# Binding a strand edge on 3-dehydroquinate dehydratase

An exposed β-strand edge poses a mixed chemical problem: its backbone needs hydrogen-bond partners, while the greasy side chains around it need cover. On 3-dehydroquinate dehydratase from Francisella tularensis subsp. mediasiatica, such an edge lies beside a partly polar helix. All structures and outcomes here are computed predictions, with no measured affinities behind them.

Target: MDVLVINGPNLNLLGTRQPRFYGHKTLADINNDLLKIAKENNINIDFYQSNHEGQIIDKIQQTAAKIIIINPAAFTHTSVAIRDAFLAINKPFIEIHLSNIYNREEFRTKSFLSDIAYGCIFGFGPNGYTLALIEAINYINMKGE

Starting minibinder: MRFLVQGRILEDGTYQFAIKPLDLTPKIAERYKKIKEELKGKKFTKEELEKTTSEALKELHKQ

Co-folded model of the target and the binder:
């Protein structure tokens, strides 16, 4: 397993609600786009979505992935537990958000993950996943050099 | 080198973005200065964005 993509709470609803903020792509559409890119680059990729903080923590702890891409959704602003899971496994991860979280409500301006992330990619809508995957592939290839 | 990429989607469907390295060395700071000036005021299609971010991050990662 090379790359694990984790999607936090409510992201299973992408493309069906609030398309003004998130566009019309579903999570399945995004995952299919990412799978094509991974296949073109001979990268094994897996996808996981959960509304449950503990399930995300367990997935982080159990994964054999070399790098994690995570859209933590609302857990960005609340989850010390997810933060501590990443610190415990010492694997690089790229944090993404479809919108720029620093232009939202005051309580939504802080991330518990950004200061420990390998990279952050904010404000590109669904294409943020593609940018993150391209960089994850570059990370894996750079380690092989 | 840790990084931040921030963007926005414009009304015409193009992108603007900035890249910020979070672990600065003198070499990375010089590369960042060049990249920052190169990106200033430009708009990017989806394909241009993907290529340009990848190239910029590779440049920042060079030893």
């Amino acid at each position: 397993m090379d790359v694990l993509v984790i999607n936090g709470p409510n992201l299973n609803l992408l493309g069906t609600r609030q398309p003004r903020f998130y566009g019309h792509k579903t999570l399945a559409d995004i995952n299919n786009d990412l799978l094509k890119i991974a296949k073109e680059n001979n990268i094994n990729i897996d996808f996981y979505q959960s509304n449950h903080e503990g399930q995300i923590i367990d997935k982080i702890q159990q994964t054999a992935a070399k790098i994690i891409i995570i859209n933590p959704a609302a857990f960005t602003h609340t989850s010390v537990a997810i933060r501590d899971a990443f610190l415990a496994i010492n694997k690089p991860f790229i944090e993404i958000h479809l919108s720029n979280i620093y232009n939202r409500e005051e309580f939504r301006t802080k991330s518990f993950l950004s200061d420990i992330a390998y990279g952050c990619i904010f404000g590109f809508g669904p294409n943020g996943y593609t940018l993150a995957l391209i960089e994850a592939i570059n990370y894996i290839n750079m380690k092989g050099e | 080198m840790r990084f931040l990429v921030q963007g926005r989607i414009l009304e015409d469907g193009t992108y603007q973005f900035a890249i910020k390295p979070l672990d600065l060395t003198p070499k990375i700071a010089e590369r960042y200065k060049k990249i920052k000036e190169e990106l200033k005021g430009k708009k990017f299609t989806k394909e241009e964005l993907e290529k340009t971010t990848s190239e910029a991050l590779k440049e920042l990662h060079k030893q």

The binder's first strand pairs with target Tyr118, Cys120 and Phe122, and its second helix lies along the target helix. Each design is made from the reference, the best so far, initially this starting sequence.

## Phenylalanine at 4, lysine at 17, threonine at 50 and 54

The binder takes phenylalanine in place of Leu4, lysine in place of Phe17, and threonine in place of both Glu50 and Ser54. Leu4 touches target Cys120 and Phe122, Phe17 meets target Phe124, and the other two face the target helix.

Applied together, these edits are predicted to be severely detrimental to binding. No reliable pose emerges. A charge beside Phe124 is a plausible cause, but nothing isolates it.

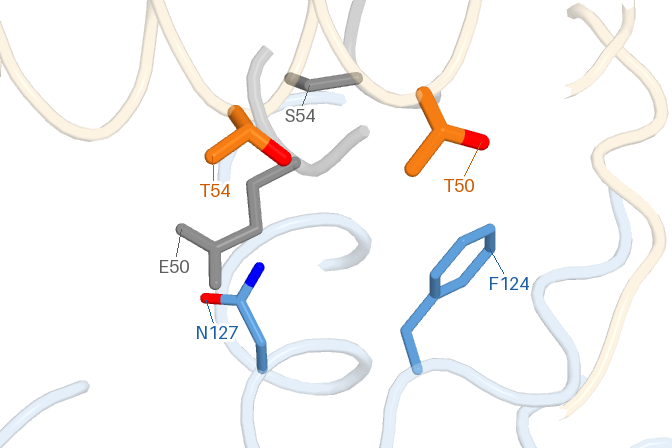
Threonines replacing Glu50 and Ser54, with the old binder overlaid on the new pose: old side chains gray, new orange, target Phe124 and Asn127 blue. Throughout, dashed lines are the polar contacts of just the one model drawn; only those that persist from model to model count as bonds in the text.

## Lysine at 2, leucine at 8

Lysine goes in place of Arg2, which rests on target Tyr118 and hydrogen-bonds to the Asp115 backbone, and leucine in place of Arg8, which grazes target Gly123.

According to the structural model, binding decreases. Leu8 remains peripheral, while Lys2 keeps Tyr118 but loses the hydrogen bond, perhaps for lack of arginine's reach.

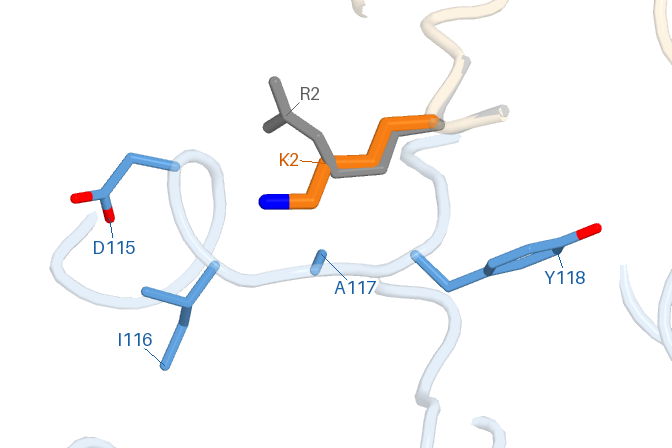
Lysine in place of Arg2, beside target Asp115 and Tyr118.

## Valine at 35, isoleucine at 50

This design has valine in place of Ile35, off the interface, and isoleucine in place of Glu50, which lies against target Thr130, Leu131 and Ile134.

With these edits, the predicted complex stays about as strong as before. Ile50 keeps Thr130 and Leu131, and binder Thr53 reaches Leu131. Nonpolar packing may offset hydrogen bonds lost from binder Arg2, Ser54 and His61.

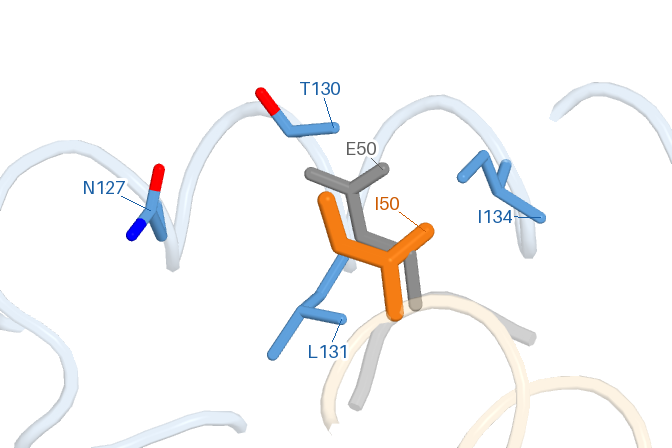
Isoleucine in place of Glu50, beside target Thr130, Leu131 and Ile134.

## Histidine at 54

Consider histidine in place of Ser54, a hydrogen-bond partner of target Asn138. Relative to the reference, predicted affinity is lowered.

His54 lies against target Ile134 and Asn138 and bonds to Glu135, which loses its bond to binder His61. The bulkier ring may merely displace existing interactions.

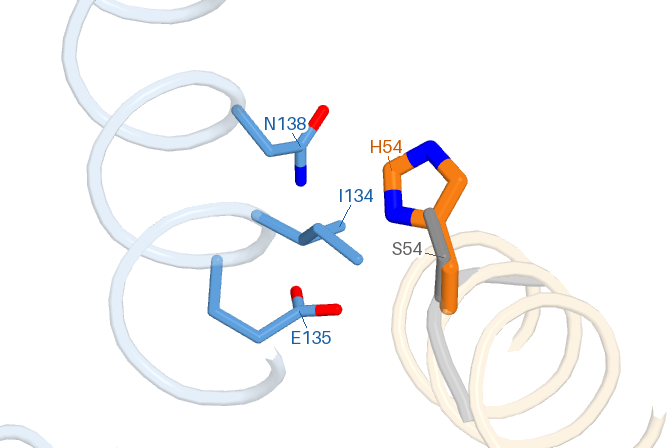
Histidine in place of Ser54, beside target Ile134, Glu135 and Asn138.

## Histidine at 15

On the second strand, histidine goes in place of Tyr15, which leans on target Phe124. This edit is predicted to be strongly detrimental to binding.

His15 still touches Phe124, while binder His61 loses its bond to target Glu135. A smaller, more polar ring probably covers phenylalanine less well, though the contacts hardly explain so large a loss.

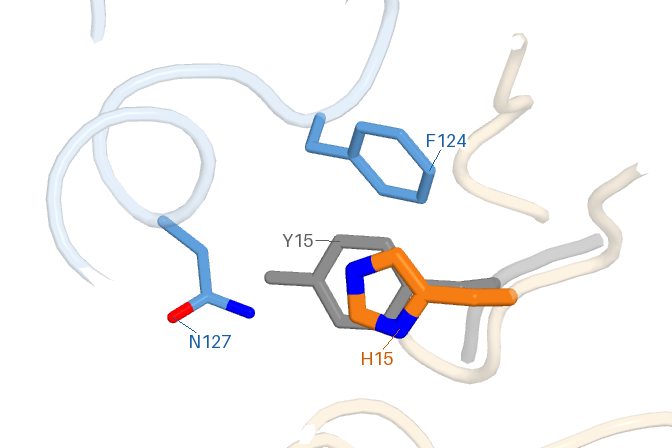
Histidine in place of Tyr15, beside target Phe124 and Asn127.

## Histidine at 3, leucine at 5 and 50, phenylalanine at 9

Here we have histidine in place of Phe3, leucine in place of both Val5 and Glu50, and phenylalanine in place of Ile9. Phe3 sits among target Tyr118, Gly119, Ile121 and Glu135; Val5 and Ile9 touch target Phe124, and Glu50 the target helix.

Modelled binding decreases sharply. His3 loses the packing and the backbone bond to Tyr118, Phe9 shifts to target Ile101, and Leu50 retains only target Ile134. Leu5 keeps its contacts. I suspect position 3, without being able to separate it.

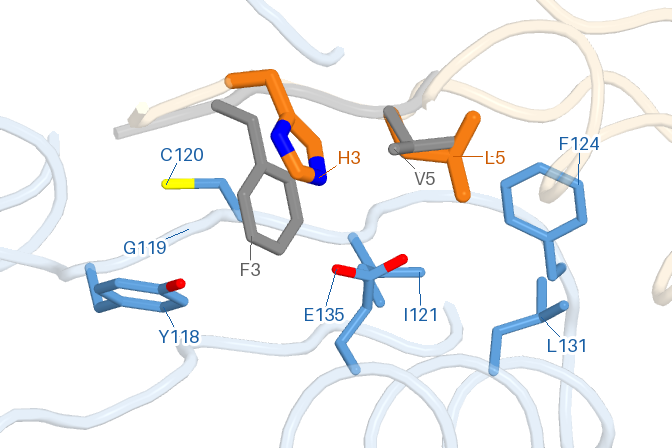
Histidine in place of Phe3 and leucine in place of Val5, beside target Tyr118, Ile121 and Phe124.

## Histidine at 58

Histidine goes in place of Lys58, a helix residue that brushes target Asn138. Owing to this edit, the predicted complex weakens slightly.

His58 makes no lasting contact, and binder His61 lets go of target Tyr118, Glu135 and Met142, so the cost may be indirect.

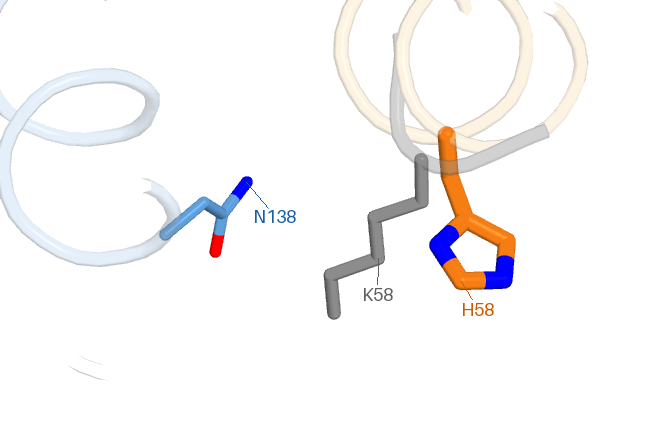
Histidine in place of Lys58, near target Asn138.

## Arginine at 3

Consider arginine in place of Phe3, whose ring bridges the target strand and helix. Predicted affinity falls far below that of the reference.

The binder has no dependable placement. This lone edit suggests that the surface around target Gly119 and Ile121 needs a nonpolar ring and cannot compensate for burying a charge.

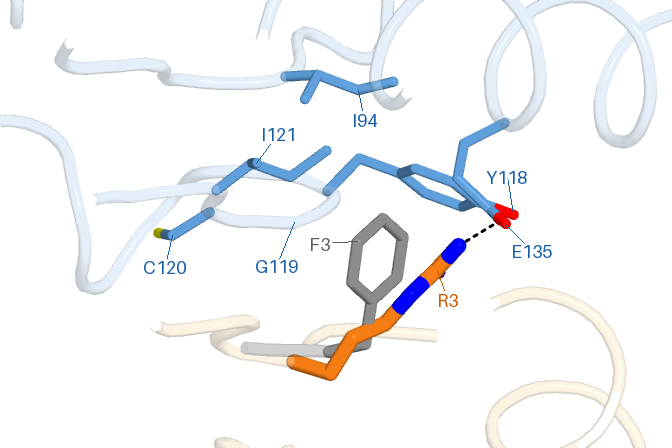
Arginine in place of Phe3, with target Tyr118, Ile121 and Glu135.

## Isoleucine at 4, alanine at 49

Isoleucine goes in place of Leu4, which covers target Cys120 and Phe122, and alanine in place of Leu49, which spans target Phe124 and Leu131.

The pair is predicted to be highly detrimental to binding. Ile4 retains only Cys120, and Ala49 scarcely reaches Phe124. Both give up hydrophobic cover, so either could be responsible.

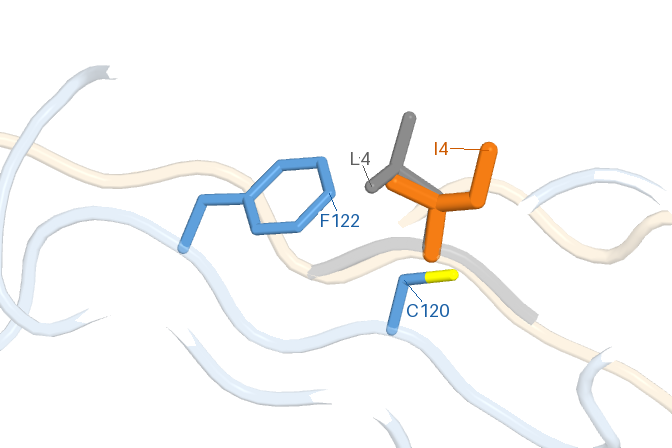
Isoleucine in place of Leu4, beside target Cys120 and Phe122.

## Lysine at 2, alanine at 46

Lysine again stands in place of Arg2, the partner of target Asp115, now with alanine in place of Lys46, which rests on target Asn127.

In the model, binding decreases. Ala46 hardly reaches Asn127, and Lys2 again misses the backbone bond. The repetition suggests a preference for arginine, although lysine is never tested alone.

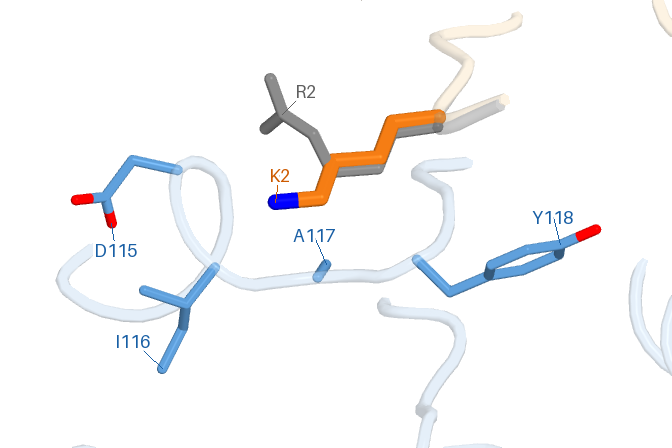
Lysine in place of Arg2, along target Asp115 to Tyr118.

## Leucine at 5

Leucine goes in place of Val5, which pairs with the target Cys120 and Phe122 backbone and touches Ile121 and Phe124. Owing to this edit, the predicted complex strengthens, and this design becomes the reference.

Leu5 has the same partners, and its extra carbon may fill the space more fully. The earlier loss in a design containing Leu5 therefore probably reflects the accompanying edits.

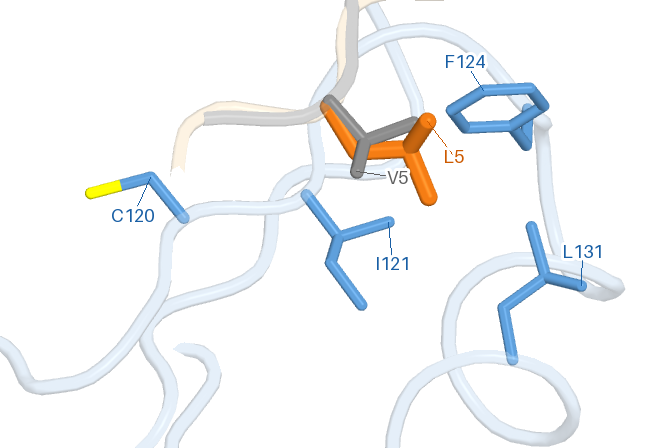
Leucine in place of Val5, beside target Ile121 and Phe124.

## Valine at 5, leucine at 46, isoleucine at 50, glutamine at 61

Consider valine back in place of Leu5, leucine in place of Lys46, isoleucine in place of Glu50, and glutamine in place of His61. Leu5 touches target Ile121 and Phe124, Lys46 and Glu50 line the target helix, and His61 bonds to target Tyr118 and Glu135.

Predicted affinity is slightly raised, and all four edits carry forward. Val5 loses Ile121 and Gln61 keeps only Tyr118. Leu46 rests on target Asn127, which gains a hydrogen bond from binder Tyr15, while Ile50 and Thr53 meet target Leu131. A less charged helix face may outweigh giving up Leu5.

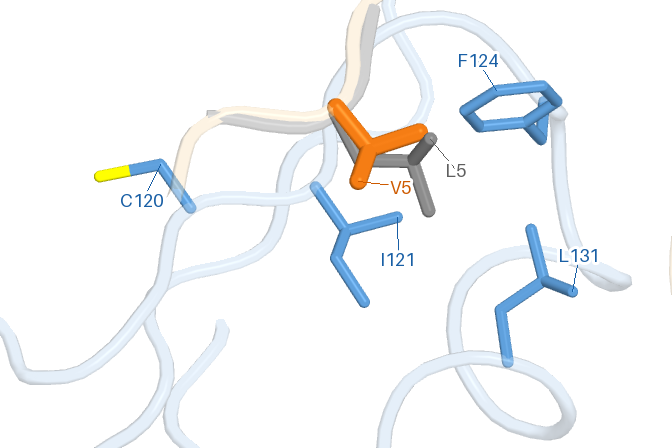
Valine in place of Leu5, beside target Ile121 and Phe124.

## Isoleucine at 6, tyrosine at 11

Isoleucine goes in place of Gln6, which skims target Phe122 and Phe124, and tyrosine in place of Glu11, a loop residue grazing target Tyr102.

These edits are predicted to be neutral for binding, so the reference stands. Ile6 makes only glancing contacts and Tyr11 none that persist, so presumably little extra surface is buried.

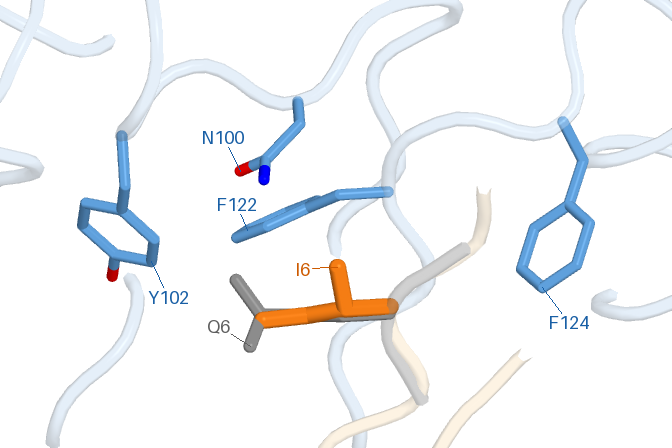
Isoleucine in place of Gln6, near target Tyr102, Phe122 and Phe124.

## Glutamate at 6, lysine at 8 and 46, asparagine at 61

The binder takes glutamate in place of Gln6, lysine in place of both Arg8 and Leu46, and asparagine in place of Gln61. Gln6 and Arg8 are peripheral, Leu46 touches target Asn127, and Gln61 bonds to target Tyr118.

According to the model, binding decreases. Glu6 and Lys8 remain marginal, the shorter Asn61 loses the bond, and Lys46 sits near the target's Lys25. Lost reach and charge repulsion could both contribute.

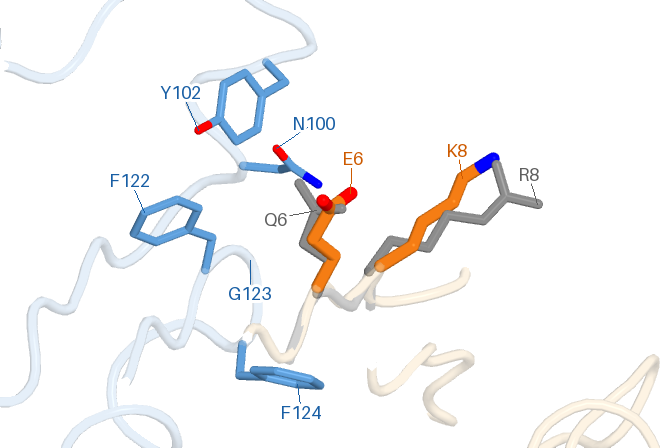
Glutamate in place of Gln6 and lysine in place of Arg8, near target Phe122, Gly123 and Phe124.

## Tryptophan at 32, asparagine at 53

Tryptophan goes in place of Tyr32, on the first helix and off the interface, and asparagine in place of Thr53, which touches target Leu131. Owing to these edits, the predicted complex strengthens, and both are kept.

Trp32 makes no steady target contact, Asn53 only brushes target Leu131 and Glu135, and binder Ile50 leaves Leu131. The contacts do not explain the gain; an effect within the binder's own fold is possible.

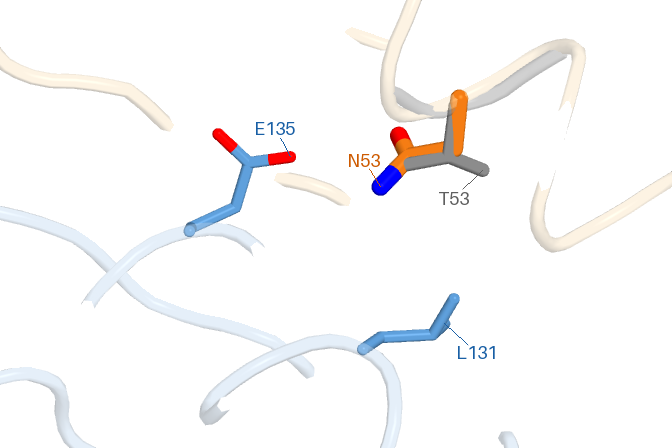
Asparagine in place of Thr53, near target Leu131 and Glu135.

## What this target wants

The best design overall carries Trp32, Leu46, Ile50, Asn53 and Gln61. Its interface is confidently modelled, and it is predicted to bind far better than the start.

Final sequence: MRFLVQGRILEDGTYQFAIKPLDLTPKIAERWKKIKEELKGKKFTLEELIKTNSEALKELQKQ

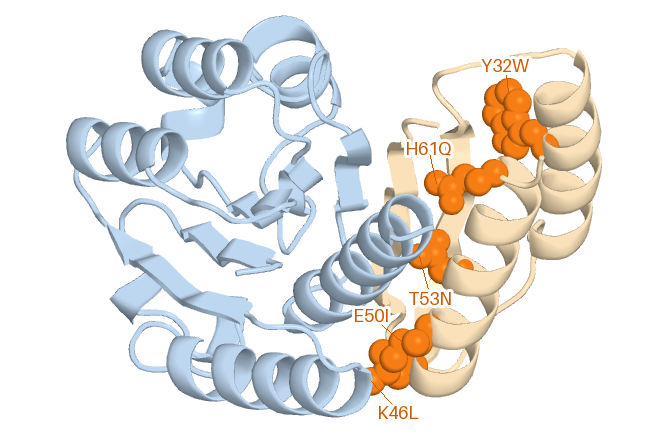
The final complex, target pale blue and binder pale orange, with side chains that differ from the start as orange spheres.

The predictions favor backbone pairing through binder positions 3, 5 and 7, with phenylalanine at 3 and leucine at 4. Position 5 suits an aliphatic side chain: leucine beats valine in isolation, though the final design has valine. Target Phe124 is best surrounded by nonpolar and aromatic groups, here binder Ile9, Tyr15, Phe17 and Leu49.

More tentatively, the predictions favor arginine at 2, aliphatic residues at 46 and 50, and a polar side chain at 61 long enough to reach target Tyr118. Trp32 and Asn53 are supported only as a pair. The predictions argue against charge at 3, histidine at 15 or 54, and thinning the hydrophobic cover over target Phe122, Phe124 and Leu131.